Interviewer: The target is a sugar ABC transporter substrate-binding protein from Eggerthellaceae: MLSEWTLIDEVAAGTPTPGGGAAAAYVGALGSALNSMVGNLTVGKKSYVDVEDQVKECLSQLQRVREELLALSKKDSEAFAPLAACYKMPRATEEEKAQRTKAMQKALIDAIEVPLSIMKACARVIDLSDFMAHNGSKMALSDVATGVSFAKGALKGAALNIFVNAKMLEDRKLAKRYTDETECLIIEWGKRADDIYVFVLEGLR

The starting nanobody, numbered sequentially, is: EVQLVESGGGVVQPGGSLRLSCVASRIDLEFRIMAWYRQTPGNQRDWLATILIFETKFYADSVKGRFTVSRDNAKNTVYLQMNSLRPEDTALYYCRDSNGNYWGQGTLVTVSS

Designer: All structures and outcomes here are computed predictions, plausible but unverified by measurement.

Interviewer: What happens with I53V+T56I, in the binder's CDR2?

Designer: Ile53 only grazes the target's Asp127 and Asp130, while Thr56 hydrogen-bonds to Asp127 and touches Leu128. The mutant is predicted to bind far better and becomes the running best. Val53 makes a backbone hydrogen bond to target Asp127 and meets Trp189 and Arg192. Ile56 lies against target Gln61, Arg124, Asp127 and Leu128, and binder Phe54 gains Lys120, Ala123 and Arg124. The loop probably seats more snugly, though neither replacement can be credited alone.

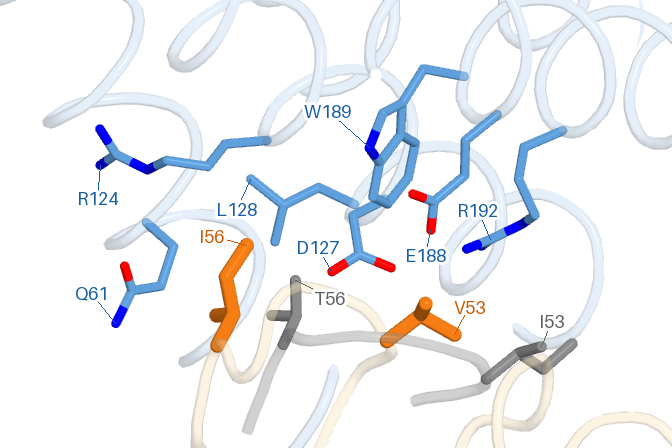
T56I and I53V near target Gln61, Arg124, Asp127 and Trp189, with old side chains gray, new ones orange and target residues blue. The close-ups each come from a single predicted structure, whose polar contacts are dashed; only those that persist from model to model count as bonds in the text.

Interviewer: And F58Y, also in CDR2?

Designer: Phe58 nestles among the target's Glu57, Cys58, Gln61, Leu128 and Phe131. Tyrosine is expected to make a much weaker binder, so it is dropped. The model finds no reliable bound arrangement; perhaps the site cannot accommodate the added hydroxyl.

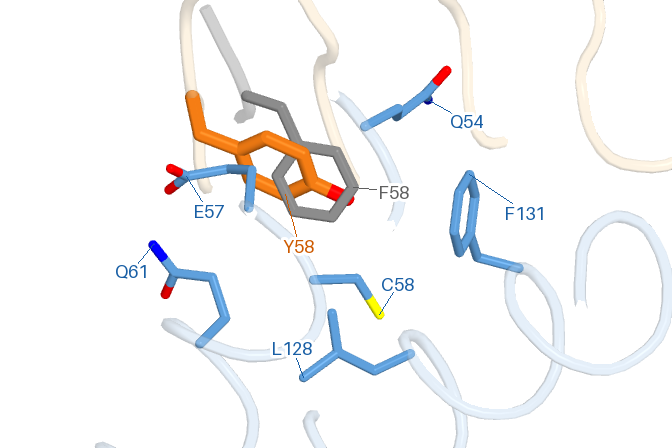
F58Y among target Glu57, Cys58, Gln61, Leu128 and Phe131.

Interviewer: What about N99H in CDR3?

Designer: Asn99 hydrogen-bonds to target Asp130. This replacement is predicted to be helpful and joins the running best. His99 keeps the bond and also rests against target His134, so its ring probably adds contact without sacrificing the polar partner.

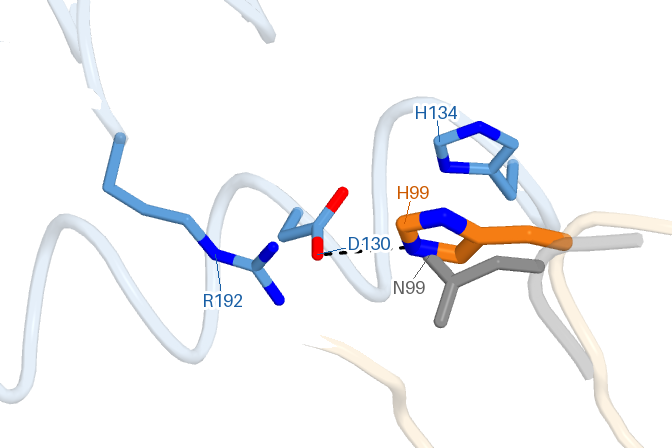
N99H beside target Asp130 and His134.

Interviewer: How does T50Y, in CDR2, fare?

Designer: Thr50 hydrogen-bonds to target Gln54. The mutant is less likely to bind, by the model, and is set aside. Tyr50 touches target Gln54 and Phe131, but the bond disappears, as does the one from the binder's framework Tyr37 to Gln54. The bulky ring seems to disrupt that polar arrangement.

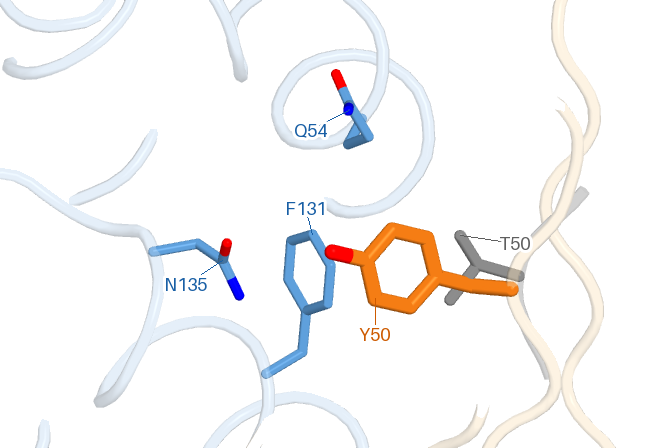
T50Y near target Gln54 and Phe131.

Interviewer: Take F58L+H99N.

Designer: Phe58 occupies its site by target Leu128 and Phe131, and His99 engages Asp130 and His134. Together the replacements are predicted to be harmful, and neither stays. Leu58 reaches only target Glu57, and Asn99 holds Asp130 but loses His134. Reversing the earlier gain at 99 could account for part or all of the decline.

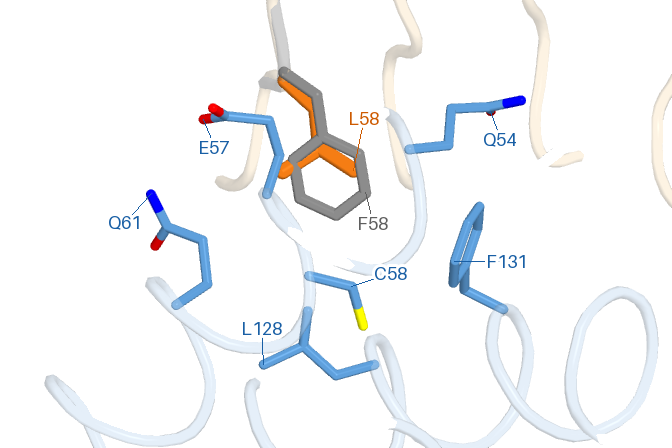
F58L among target Glu57, Cys58, Leu128 and Phe131.

Interviewer: What do F54W+S98F do?

Designer: Phe54 covers target Lys120, Ala123, Arg124, Asp127 and Trp189, its backbone bonding to Asp127. Ser98, in CDR3, has no lasting contact. The mutant is predicted to bind about as well, leaving the running best unchanged. Trp54 keeps most contacts and Phe98 reaches target Gln54 and Asn135, but binder Val53 loses Trp189 and Ile56 loses Gln61. Gains and losses may cancel.

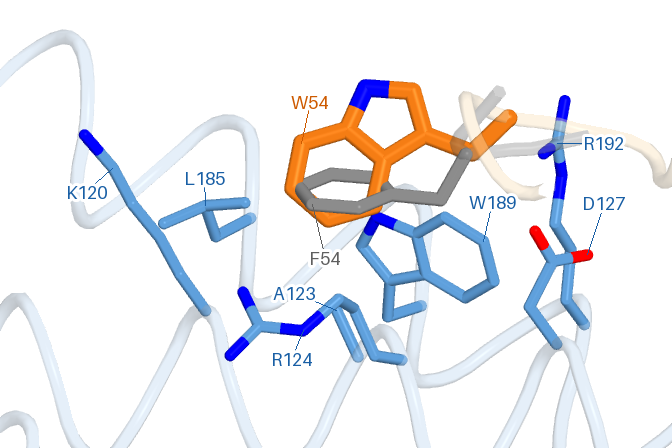
F54W near target Ala123, Arg124, Asp127 and Trp189.

Interviewer: And F54L+F58L?

Designer: Phe54 spans the target patch from Lys120 to Trp189, and Phe58 reaches Leu128 and Phe131. The pair is predicted to be harmless but no improvement, so it is not adopted. Leu54 retains its target partners except Lys120, while Leu58 touches just Glu57 and Cys58. A benefit at 54 might offset a cost at 58, but this mutant cannot separate them.

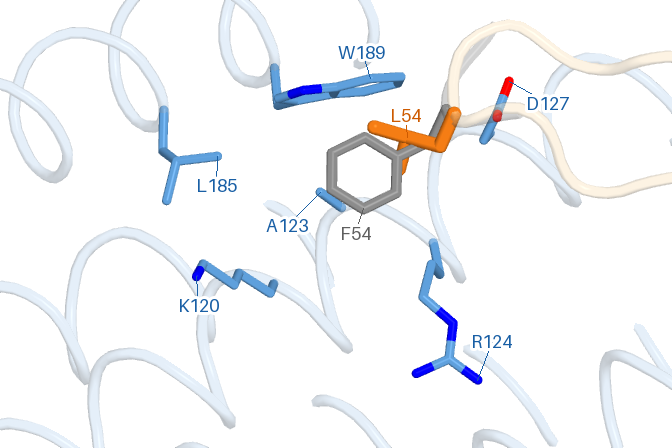
F54L near target Lys120, Ala123, Arg124 and Trp189.

Interviewer: Does K57T, in CDR2, change anything?

Designer: Lys57 merely brushes target Gln61. Predicted binding is about the same, and lysine stays. Thr57 is equally peripheral, suggesting that this side chain contributes little.

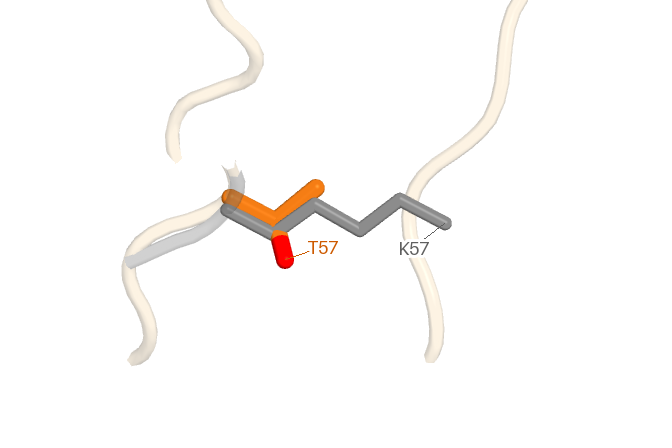
K57T, with no target residue near enough to draw.

Interviewer: What about T50Q+S98Q?

Designer: Thr50 bonds to target Gln54, while Ser98 has no regular partner. The model makes this mutant far less likely to bind, and it is discarded. Neither glutamine settles against the target, and binder Tyr37 again loses its bond to Gln54. The parallel with T50Y points toward position 50, although 98 may contribute.

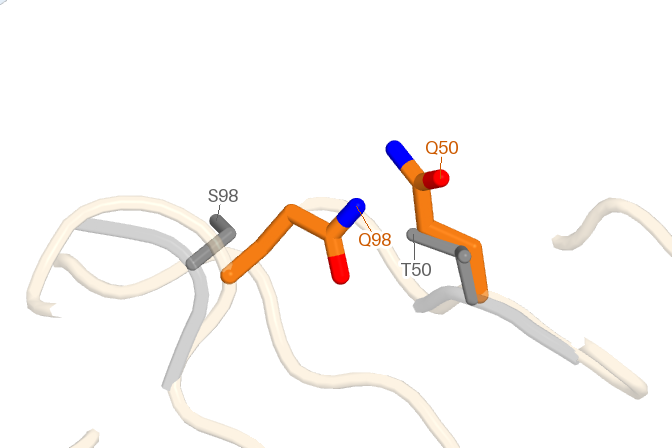
T50Q and S98Q, with the old binder laid onto the new pose and no target residue near enough to draw.

Interviewer: Suppose F58Y is made with His99 now present?

Designer: Phe58 still sits among target Glu57, Cys58, Gln61, Leu128 and Phe131. The mutant is predicted to bind far worse, so phenylalanine remains. Again no dependable complex emerges, consistent with a hydroxyl that is too bulky or too polar here.

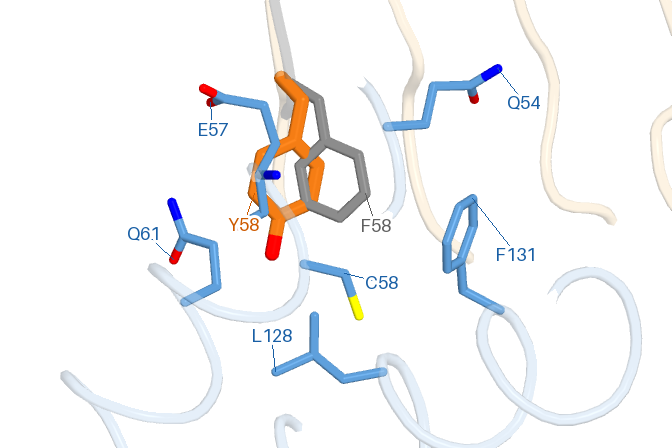
F58Y laid onto the earlier design's pose, near target Cys58, Gln61, Leu128 and Phe131.

Interviewer: How about F31P+F54L?

Designer: Phe31, in CDR1, leans on target Arg192, and Phe54 covers the patch around Ala123 and Trp189. The mutant is expected to be a stronger binder and becomes the running best. Pro31 only skims target Asp130 and Arg192. Leu54 keeps Ala123, Arg124, Asp127, Trp189 and the backbone bond. Contacts don't explain the gain; proline may stiffen the loop, or leucine may fit more comfortably.

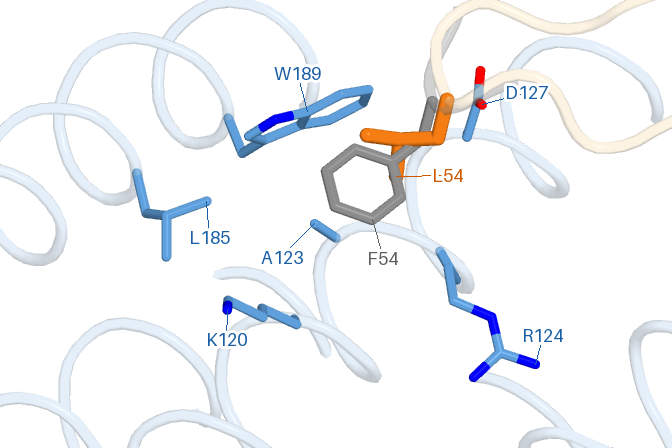
F54L beside target Ala123, Arg124, Asp127 and Trp189.

Interviewer: What comes of L54M+F58L?

Designer: Leu54 contacts target Ala123, Arg124, Asp127 and Trp189, and Phe58 reaches Gln61, Leu128 and Phe131. This pair is predicted to be very harmful and is left behind. Met54 keeps the backbone bond but no longer lies against Asp127, Leu58 meets only Glu57 and Cys58, and binder Asp61 approaches the similarly charged target Glu57. Since Leu58 was tolerated alongside Leu54, methionine or the combination may be responsible.

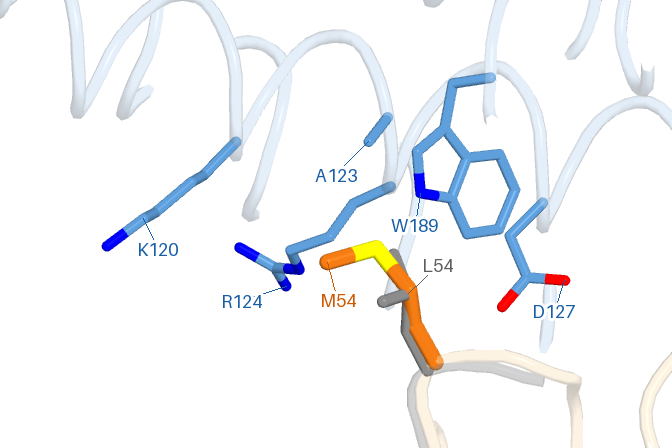
L54M near target Ala123, Arg124, Asp127 and Trp189.

Interviewer: And L54N alone?

Designer: Leu54 bridges the target from Ala123 and Arg124 to Asp127 and Trp189. A much weaker binder is expected, so leucine stays. Asn54 retains Asp127 and Trp189 but loses Ala123 and Arg124, and binder Asp61 again nears target Glu57. An amide of similar size apparently cannot substitute for a nonpolar side chain.

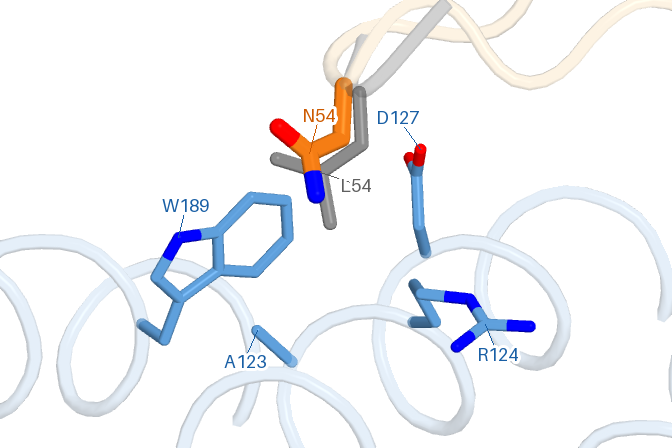
L54N near target Ala123, Arg124, Asp127 and Trp189.

Interviewer: What does P31I do?

Designer: Pro31 makes only glancing contact with target Asp130 and Arg192. The mutant is predicted to bind worse and is not kept. Ile31 has no consistent target contact. With so little contact to lose, proline's influence on loop shape is a plausible explanation.

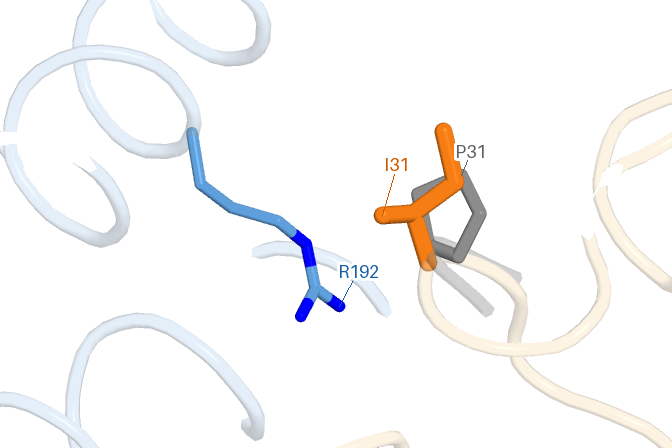
P31I near target Arg192.

Interviewer: And L54I+K57Y?

Designer: Leu54 touches target Ala123, Arg124, Asp127 and Trp189, while Lys57 hardly reaches Gln61. By the model, this mutant is less likely to bind, and the running best stands. The new residues have the same partners as the old, so contacts offer no explanation. Isoleucine's branching beside the backbone might strain the loop, but tyrosine could also be responsible.

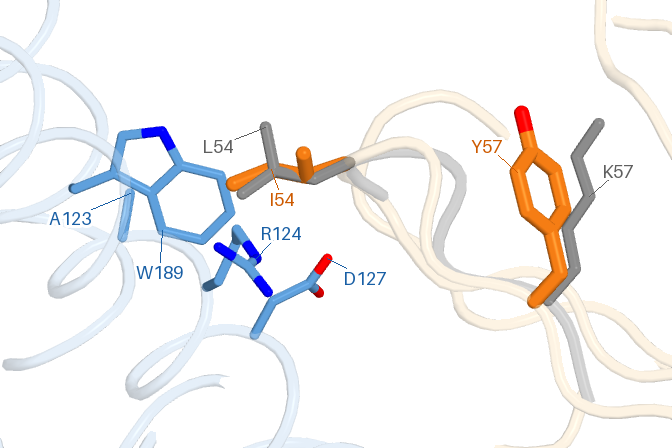
L54I beside target Ala123, Arg124, Asp127 and Trp189.

Interviewer: What about L54D?

Designer: Leu54 sits against target Ala123, Arg124, Asp127 and Trp189. Aspartate is predicted to bind far worse and is rejected. Asp54 keeps only Trp189 and the backbone bond to Asp127, while binder Val53 loses Trp189 and Ile56 loses Gln61. It probably gives up nonpolar contact while bringing a negative charge close to target Asp127.

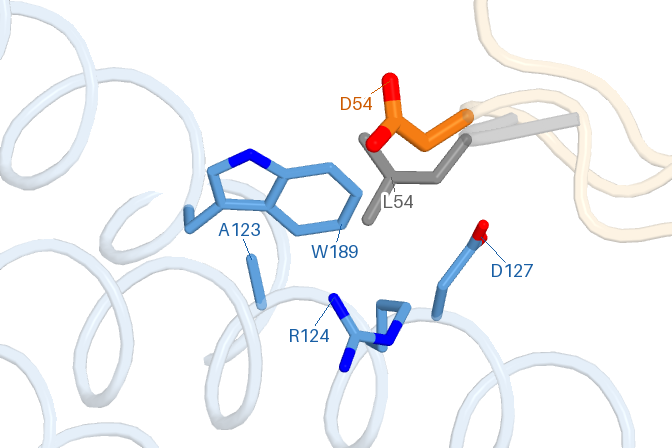
L54D near target Ala123, Arg124, Asp127 and Trp189.

Interviewer: Which design is best overall?

Designer: The one carrying F31P+I53V+F54L+T56I+N99H, predicted to bind far better than the start, with a confidently modelled interface: EVQLVESGGGVVQPGGSLRLSCVASRIDLEPRIMAWYRQTPGNQRDWLATILVLEIKFYADSVKGRFTVSRDNAKNTVYLQMNSLRPEDTALYYCRDSHGNYWGQGTLVTVSS

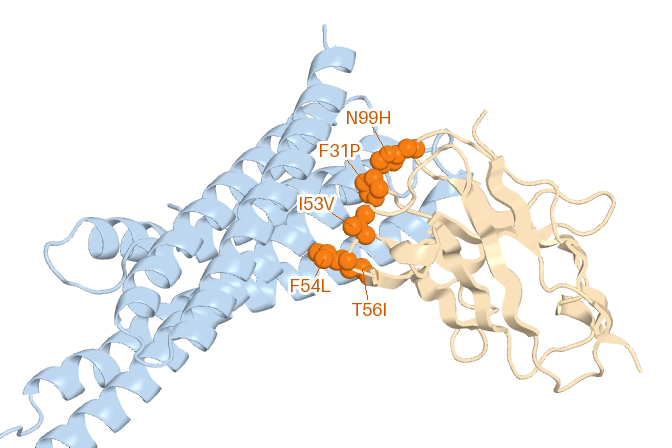
The final complex, target pale blue and binder pale orange, with side chains that differ from the start as orange spheres.

Interviewer: What does this target want from a binder?

Designer: The predictions favor a largely nonpolar CDR2 laid across the target's helices. Binder Val53 and Leu54 anchor their backbones to target Asp127 and touch Trp189, Ile56 covers Arg124 and Leu128, and Phe58 fits beside Leu128 and Phe131. Around that core, they favor small, polar Thr50 bonding to target Gln54 along with Tyr37, His99 against target Asp130 and His134, and proline at 31. Binder Lys64 keeps a salt bridge to target Glu57, though it goes untested. The predictions argue against tyrosine at 58, larger side chains at 50, and asparagine or aspartate at 54.